Side-chain edits to a nanobody against a DUF402 protein

The surface this nanobody covers is a short strand, the loop leading into it and one face of a neighbouring helix, mixing aromatic and small nonpolar side chains with charged ones. It belongs to a DUF402 domain-containing protein from a Chloroflexota bacterium. All structures here are predicted, and every outcome is computed from them rather than measured.

Target sequence: MTPQRRFAAGEVVAWRNCPRDASGRHGPSFAIGMRVVRDEPGELVLYRGQGYPMRRRNSERGTVPGFRHQPVRRLLDGWAVVPEWSRSHVLLVMDPNGKHATSLFSNATTGAPEFWYVDLIGPVARRGACLDFLEDGLDVVIELDLRRWKFKDADELEWNVTNGVYNRAEADALYAEGEAAVAELIRSRARFEQWLAWTPDPSWEPPQMPAGWDAV

Starting nanobody: DVQLQESGGGSVQAGGSLTLSCTASGLDVDDSSMGWYRQAPGKERELIATIIGNGSTNYKDSVQGRFIITRDNTGDNTKSTVTLQMNRLKPEDTAVYYCNTLNFREAERTWGQGTRVTVSS

Here is the predicted structure of the unmutated complex.
């Protein structure tokens, strides 16, 4: 088998969340066109600016009162355009074989950094121009100065435990990984501080989705 | 092995205050978090407050602003004391409170014996 090539800076990839549906099968449900900033062993860095393309796969979803993100019951054919909802630029930093990705959110108008965000994810799978990951149901939001942080969507994770999607050991590991990710950000501050000063190439306009972005 | 010594707790009327303390020894302070979970009868253990590194904190929403976690790392990198000041206590805060540490490299928690807190109306 030929190893997947590394992307050059400026290339456009599809960053795709591949959740489990009600039957335990998973596939891409949300895709964001992003530009590669760095792709090295142990470090993948991606950028999304305003106007970057976003697509949501058609799906049947649950109706759980109070949840921001309803669980996927079944993925369907076809994709819809997702209107821009974010006022932020996002720089995503991860070890693609690790258990989390750490993002810097910056104000899209002023460029000022605002906060850090941790997605708890499985290893990233590479398929052509697609970067596929399974996002687990727990996130961490961290203030820019690192003084405070919170778990986000913990109620959704606990619902998934109650309903047998996750067992208790799996959920406990996610909380532990969230705390570890915060500690890594604090301990590796100099590495992450380089990104506070980073700005995208001024020639980077919102891209089109790469060929093959919608492959299932 | 990490050793935890807990103190504090007891009974208080609603609106009162209590302070919990936990001293951990045998840990790597730079590679660990400390904090409290609590468990009410018939419920799962739930995270209340965590402190990491130089004082980076997390609080459960329902205790934010009422509970204050602080950490004293003076001296030895193998010992740490955390304090949970619990103010404006409510009957729903009644639980056993467990001090814990998380070792980041091993992803393993060490738990204290538990400290009972009872808040009466």
């Amino acid at each position: 088998m030929t190893p997947q090539r590394r992307f050059a800076a400026g290339e456009v990839v599809a960053w795709r969340n591949c959740p489990r549906d009600a039957s335990g099968r998973h596939g891409p449900s949300f895709a964001i066109g992003m530009r590669v900033v760095r792709d090295e062993p142990g470090e993948l860095v991606l950028y999304r600016g305003q106007g970057y393309p976003m697509r949501r796969r058609n799906s049947e979803r649950g109706t759980v009162p109070g949840f921001r993100h309803q669980p996927v019951r079944r993925l369907l054919d076809g994709w819809a355009v997702v209107p821009e909802w974010s006022r932020s630029h996002v720089l995503l930093v991860m070890d693609p074989n690790g258990k989390h990705a750490t993002s810097l959110f910056s104000n899209a108008t002023t460029g000022a950094p605002e906060f850090w965000y941790v997605d708890l994810i499985g290893p990233v799978a590479r398929r052509g121009a697609c970067l596929d990951f399974l996002e687990d149901g727990l996130d961490v939001v961290i203030e820019l100065d690192l003084r405070r942080w919170k778990f986000k969507d913990a109620d959704e994770l606990e619902w998934n435990v109650t309903n047998g999607v996750y067992n208790r050991a799996e959920a406990d590991a996610l909380y532990a990984e969230g705390e570890a990710a915060v500690a890594e950000l604090i301990r590796s501050r100099a590495r992450f501080e380089q990104w506070l000063a980073w700005t995208p190439d001024p020639s980077w306009e919102p891209p089109q989705m790469p060929a093959g972005w919608d492959a299932v | 092995d990490v050793q935890l010594q807990e103190s504090g707790g007891g009974s208080v009327q609603a609106g009162g205050s209590l302070t919990l303390s936990c001293t951990a020894s045998g840990l790597d302070v730079d590679d660990s978090s400390m904090g409290w979970y609590r468990q009410a009868p018939g419920k799962e253990r739930e995270l209340i407050a965590t402190i990491i590194g130089n004082g980076s904190t997390n609080y459960k929403d329902s205790v934010q602003g009422r509970f204050i976690i602080t950490r004293d790392n003076t001296g030895d990198n193998t010992k740490s004391t955390v304090t949970l000041q619990m103010n404006r206590l409510k009957p729903e805060d009644t639980a056993v409170y467990y001090c814990n540490t998380l070792n980041f490299r091993e992803a393993e928690r060490t738990w204290g014996q538990g400290t009972r807190v009872t808040v009466s109306s």

Numbering runs sequentially along each chain, with no antibody scheme. Every residue mentioned above 140 is the target's, and the lower numbers are the nanobody's. At the start, CDR2 lies along the target's Leu146 to Phe151, while CDR1 and CDR3 meet the helix around Glu179. Each variant is built on and compared with the best design so far, which I call the reference.

Changing Thr50 to Ser in CDR2 is predicted to weaken binding. Serine still rests against the target's Trp149 and adds a hydrogen bond to Glu179. Nearby, Asn54 gains contact with Ile186 while Ile52 loses Glu179. Threonine's methyl group may supply packing that the new bond cannot replace.

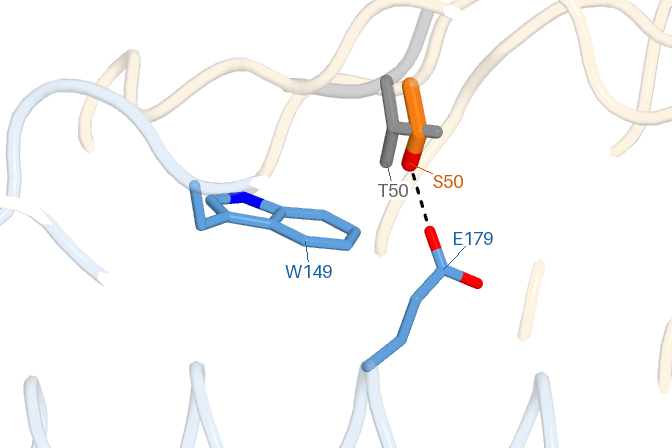
Thr50 to Ser beside Trp149 and Glu179, with the old side chain gray, the new one orange and target residues blue. The close-ups each come from a single predicted structure, whose polar contacts are dashed; a bond that most other predictions lack is treated as absent in the text.

Combining Ile52 to Tyr in CDR2 with Leu102 to Ile in CDR3 underperforms badly in silico. No reliable pose emerges, so only the old contacts can be read: Ile52 sits among Trp149, Glu179, Val182 and Ala183, and Leu102 lies on Ala176 and Glu179. Tyrosine may be too large for that hollow, though either edit could be responsible.

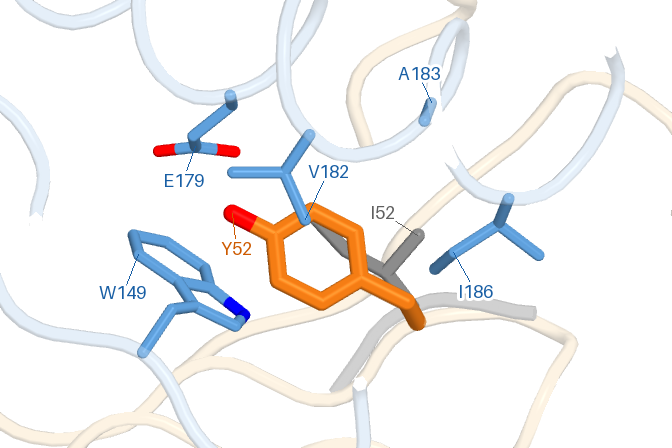
Ile52 to Tyr, laid onto the earlier pose, with Trp149, Glu179, Val182, Ala183 and Ile186.

Two CDR3 edits, Phe104 to Tyr and Arg109 to Asn, are expected to reduce affinity sharply. The binder cannot be placed with confidence. In the reference, Phe104 covers Glu179, Ala180 and Ala183, and Arg109 forms a salt bridge with Glu179. A short, neutral asparagine cannot make that bridge, and tyrosine brings a hydroxyl to a partly nonpolar patch.

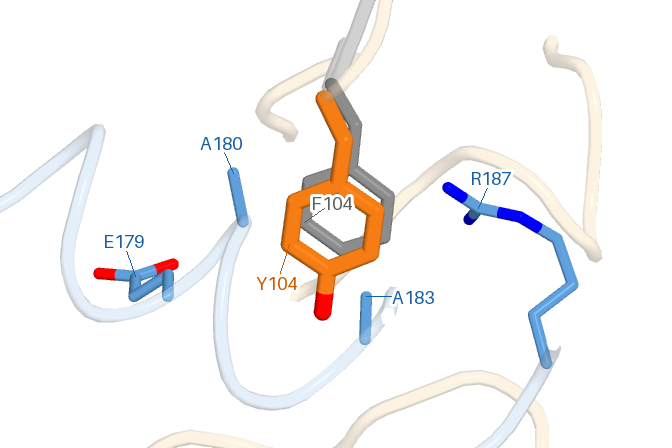
Phe104 to Tyr, laid onto the earlier pose, near Glu179, Ala180, Ala183 and Arg187.

With Ile52 to Ser and Leu102 to Pro, binding is predicted to weaken greatly. The pose is again uncertain. Serine offers little to fill the space between Trp149 and the helix, and proline could distort CDR3 while giving up leucine's reach toward Ala176.

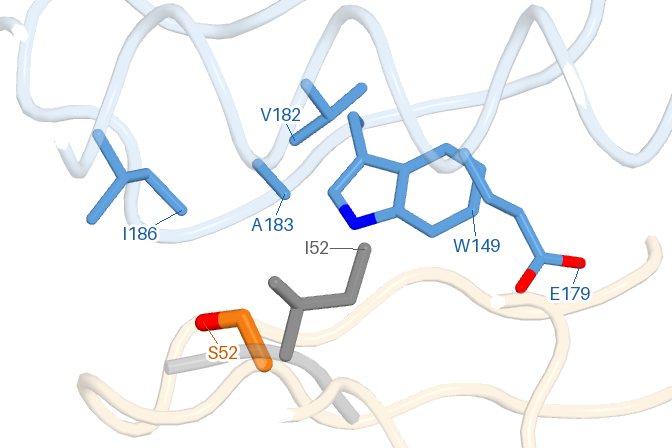
Ile52 to Ser, laid onto the earlier pose, among Trp149, Glu179, Val182, Ala183 and Ile186.

The variant with Gly55 to Asp and Asn58 to Leu, both in CDR2, outperforms the reference in silico. Where glycine only grazes the target's Arg147, aspartate forms a salt bridge with it. Asn58 packs against Trp149 alone, whereas leucine also reaches Lys150 and Phe151, a sensible match for two aromatic rings and the hydrocarbon stem of a lysine. The backbone of Tyr59 loses its hydrogen bond to Lys150. Either edit may drive the gain, and both carry forward in the new reference.

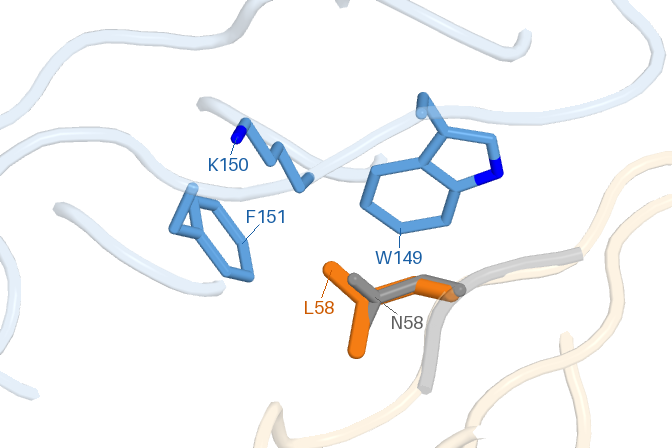
Asn58 to Leu against Trp149, Lys150 and Phe151.

Next in CDR2 come Thr57 to Gln and Leu58 to Val, which are expected to reduce affinity severely. The binder shifts. Thr57 pairs backbone to backbone with Arg147 and Trp149, but Gln57 merely brushes Lys150. The shorter Val58 touches Arg148 and Lys150 and misses both aromatic rings, and Thr50 also comes off Trp149. The strand pairing and the packing around it appear to give way together.

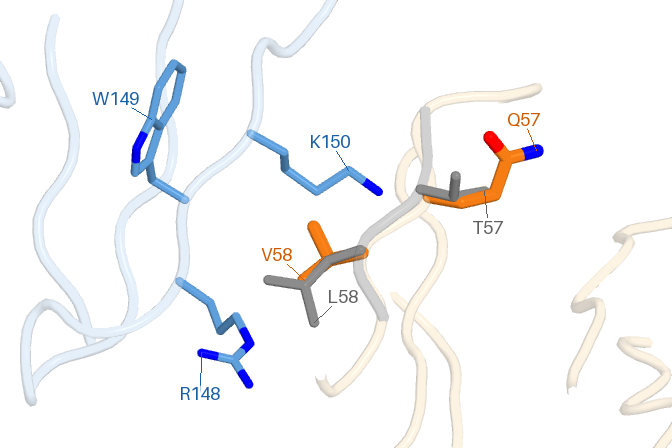
Leu58 to Val and Thr57 to Gln, with the earlier binder laid onto the new pose, near Arg148, Trp149 and Lys150.

Ile52 to Leu together with Asp55 to Gly falls far below the reference in silico. Isoleucine here touches Trp149, Val182, Ala183 and Ile186, while leucine keeps only Val182 and Ala183, which suggests that branching matters as well as size. Glycine gives up the salt bridge to Arg147. New contacts from Asn54 to Ile186 and from Ser56 to the Arg147 backbone apparently do not compensate.

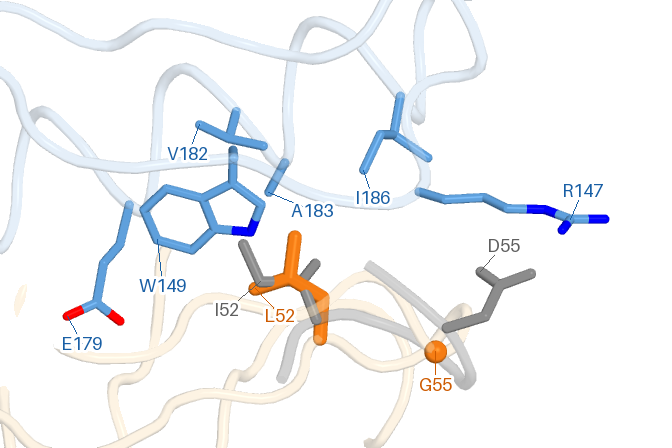
Ile52 to Leu and Asp55 to Gly, with Arg147, Trp149, Glu179, Val182, Ala183 and Ile186.

On its own, Tyr59 to Arg at the end of CDR2 is predicted to weaken binding by a wide margin. The tyrosine lies against the target's Arg148, a favorable arrangement for an aromatic ring. The variant takes a different pose, in which Arg59 has no consistent partner. Replacing the ring with a positive charge next to another arginine is the likely problem.

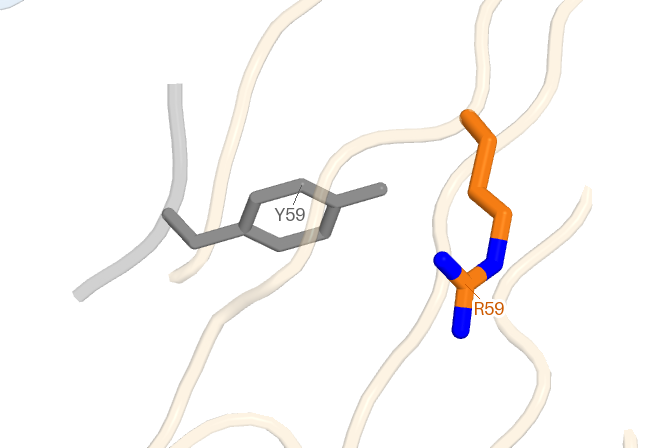
Tyr59 to Arg, with the earlier binder laid onto the new pose and no target residue near enough to draw.

Trimming Ser56 to Gly in CDR2 is expected to cut affinity heavily. Serine hydrogen-bonds to both the Leu146 backbone and Trp149, whereas glycine manages only a backbone bond to Trp149. As this is a single edit, it suggests that the small hydroxyl helps fasten the loop, though glycine's flexibility could also contribute.

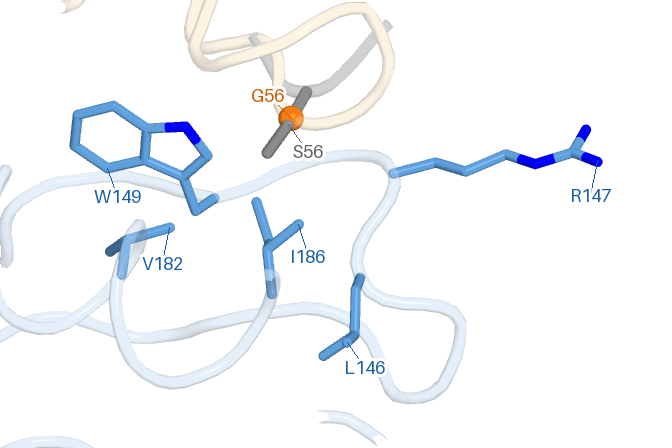
Ser56 to Gly amid Leu146, Arg147, Trp149, Val182 and Ile186.

In CDR3, Leu102 to Lys with Arg109 to Thr underperforms in silico. The salt bridge to Glu179 changes hands: Lys102 now makes it, and Thr109 has no lasting contact with the target. However, lysine lacks leucine's packing on Ala176, and framework Leu47 loses Phe151. Moving the charge seems to cost nonpolar contact.

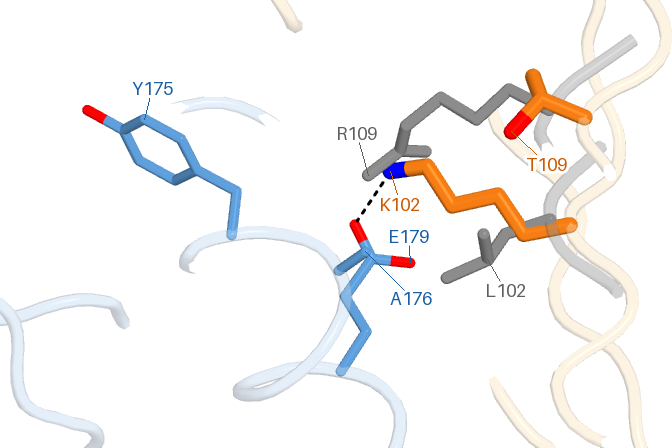
Leu102 to Lys and Arg109 to Thr by Tyr175, Ala176 and Glu179.

Asp31 to Glu in CDR1, paired with Thr57 to Met in CDR2, is predicted to strengthen binding. In the current reference Asp31 hardly reaches the target's Arg187, and glutamate, one carbon longer, makes a salt bridge to it. Met57 preserves the backbone pairing with Arg147 and Trp149, although one further hydrogen bond to Trp149 disappears. The bridge is a plausible source of the gain, but neither edit is tried alone. This variant becomes the reference.

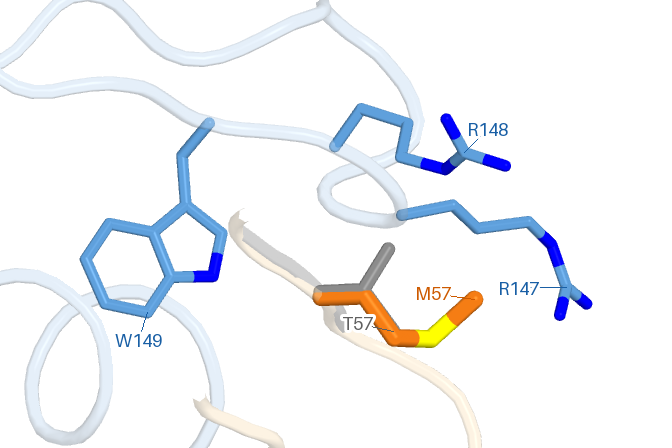
Thr57 to Met alongside Arg147, Arg148 and Trp149.

Making Asp55 to Asn and Phe104 to Leu is expected to reduce affinity. By now Asp55 only skims Leu146 and Arg147, and asparagine does the same. The visible difference is at 104, where the ring spans Glu179, Ala180 and Ala183 but leucine meets Ala183 alone. Reduced coverage of the helix fits the result, though the lost negative charge may also count.

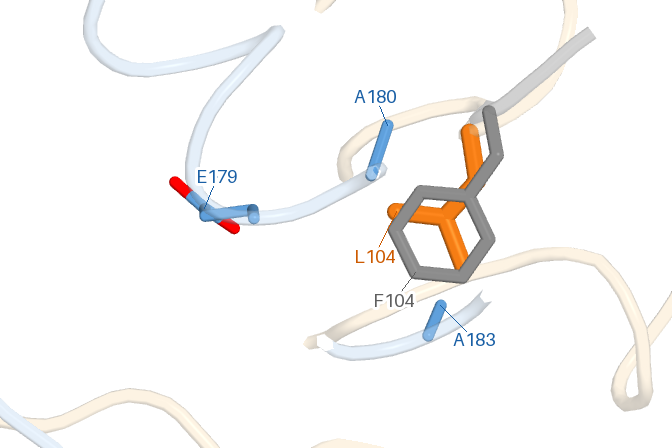
Phe104 to Leu over Glu179, Ala180 and Ala183.

Tyr59 to Leu plus Arg109 to Glu does far worse in silico and yields no dependable pose. The first edit removes the ring that rests on Arg148. The second turns the salt-bridge partner of Glu179 into another acid, which would be expected to repel it.

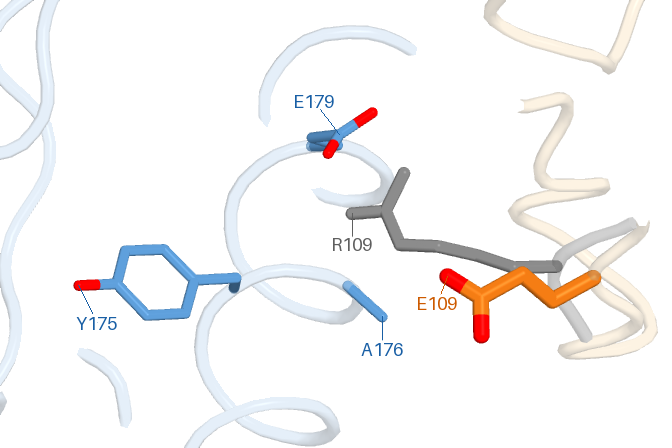
Arg109 to Glu, laid onto the earlier pose, near Tyr175, Ala176 and Glu179.

When Ile52 to Val accompanies Arg109 to Glu, binding is predicted to weaken drastically. Again the placement is unreliable. Valine keeps isoleucine's branching but has one carbon less to offer Trp149 and the helix. The charge reversal is shared with the previous variant and is the natural suspect, so this says little about valine itself.

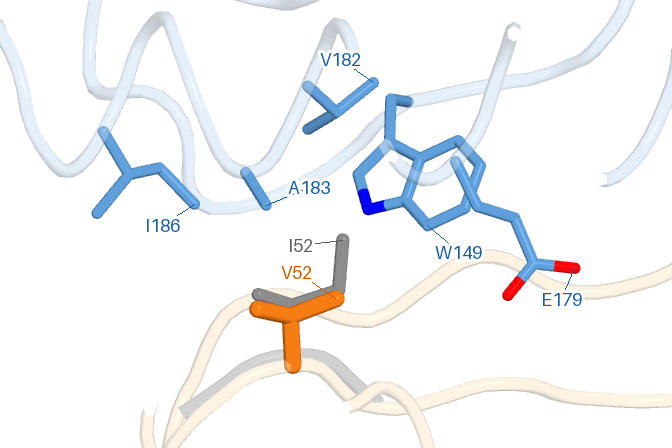
Ile52 to Val, laid onto the earlier pose, with Trp149, Glu179, Val182, Ala183 and Ile186.

A variant carrying Asp55 to Trp and Leu102 to Ile is expected to lose much of its affinity. Tryptophan packs against Leu146, Arg147 and Ile186, well beyond aspartate's light touch, and Ile102 keeps leucine's contacts with Ala176 and Glu179. These contacts do not explain the drop.

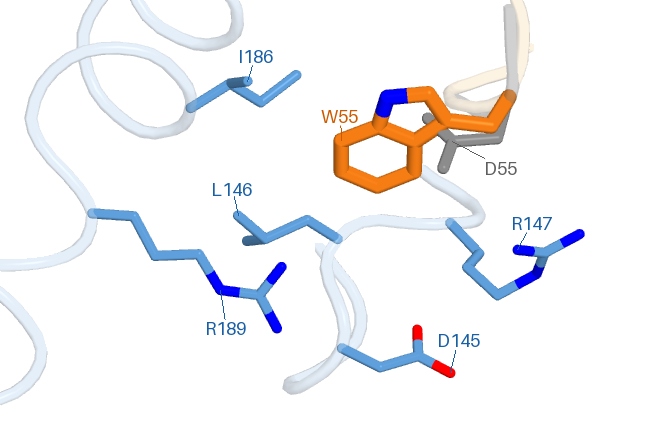
Asp55 to Trp near Asp145, Leu146, Arg147, Ile186 and Arg189.

Enlarging Ser56 to Met underperforms markedly in silico. Methionine lies against Leu146, Arg147, Trp149, Val182 and Ile186, but it makes neither of serine's hydrogen bonds, and framework Asp61 loses its salt bridge to Lys150. Taken with the glycine result, this points to a site that needs the hydroxyl more than extra bulk.

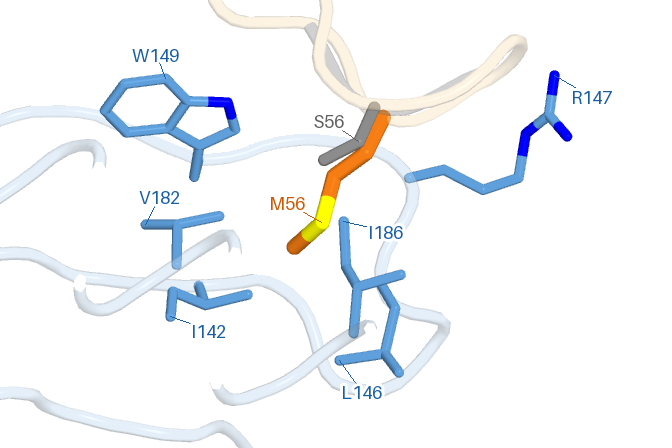
Ser56 to Met among Ile142, Leu146, Arg147, Trp149, Val182 and Ile186.

Ala107 to Lys in CDR3 is expected to enhance affinity. Alanine has no regular contact with the target, whereas lysine stretches across Ala180 and forms a salt bridge with Glu177. Its hydrocarbon stem and charged tip suit a helix with alanines beside acids. Thr50 also gains contact with Glu179 as Phe104 loses it. The gain belongs to this single edit, which joins the reference.

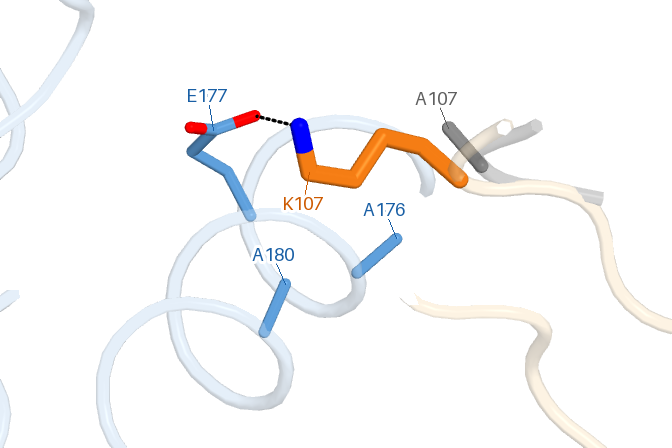
Ala107 to Lys beside Ala176, Glu177 and Ala180.

Together, Tyr59 to Arg and Leu102 to Val are predicted to weaken binding. Arg59 sits close to the target's Arg148, putting like charges where the ring used to pack, consistent with the earlier arginine result. The shorter Val102 keeps Ala176 but loses Glu179, which Phe104 touches again. Both edits may contribute.

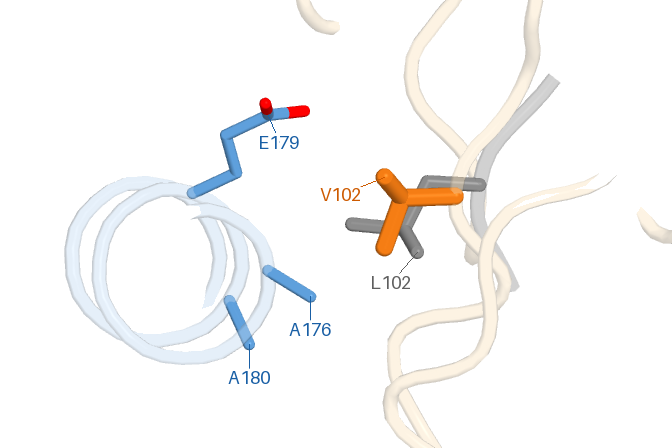
Leu102 to Val next to Ala176, Glu179 and Ala180.

The best design overall is the reference that gains Lys107. It carries Asp31 to Glu, Gly55 to Asp, Thr57 to Met, Asn58 to Leu and Ala107 to Lys. It far outperforms the starting nanobody in silico, and its interface is predicted with confidence.

Final nanobody: DVQLQESGGGSVQAGGSLTLSCTASGLDVDESSMGWYRQAPGKERELIATIIGNDSMLYKDSVQGRFIITRDNTGDNTKSTVTLQMNRLKPEDTAVYYCNTLNFREKERTWGQGTRVTVSS

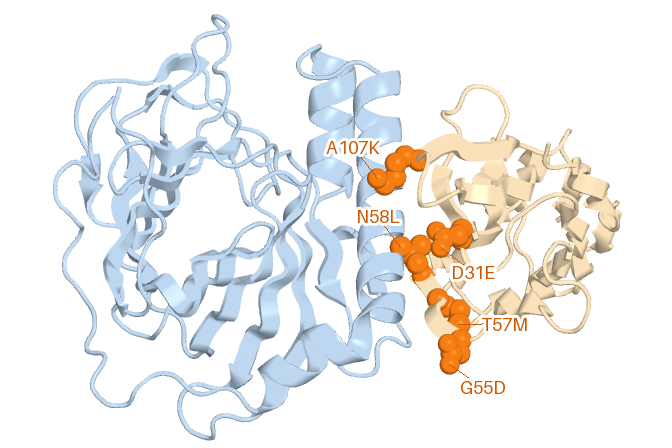
The whole final complex, with the target pale blue, the binder pale orange and side chains that differ from the start as orange spheres.

Along this target's loop and strand, the predictions favor a CDR2 that pairs its backbone with Arg147 and Trp149 through position 57, where methionine also rests on Arg148. They favor serine at 56 for its hydrogen bonds and tyrosine at 59 against Arg148. Around Trp149 they favor closely fitted side chains: Thr50, Ile52 bridging to the helix, and Leu58 extending to Phe151, which framework Leu47 also touches. Asp55 arrives in an improved variant, but its salt bridge does not persist, so its role is less certain.

On the helix, the predictions favor nonpolar cover for the alanines, from Leu102 and Phe104, surrounded by complementary charges. Arg109 meets Glu179, which also accepts a hydrogen bond from Ser33. Lys107 meets Glu177, Glu31 meets Arg187, and framework Glu44 pairs with Arg168.

The clearest things to avoid are serine at 50, glycine or methionine at 56, and arginine at 59. Replacing Ile52, Leu102, Phe104 or Arg109 also looks unfavorable, especially with an acid at 109, although that evidence comes only from paired edits. Extra contact alone is a poor guide here: the predictions reward reaching a new complementary partner while the CDR2 hydrogen bonds and the packing on Trp149 stay largely intact.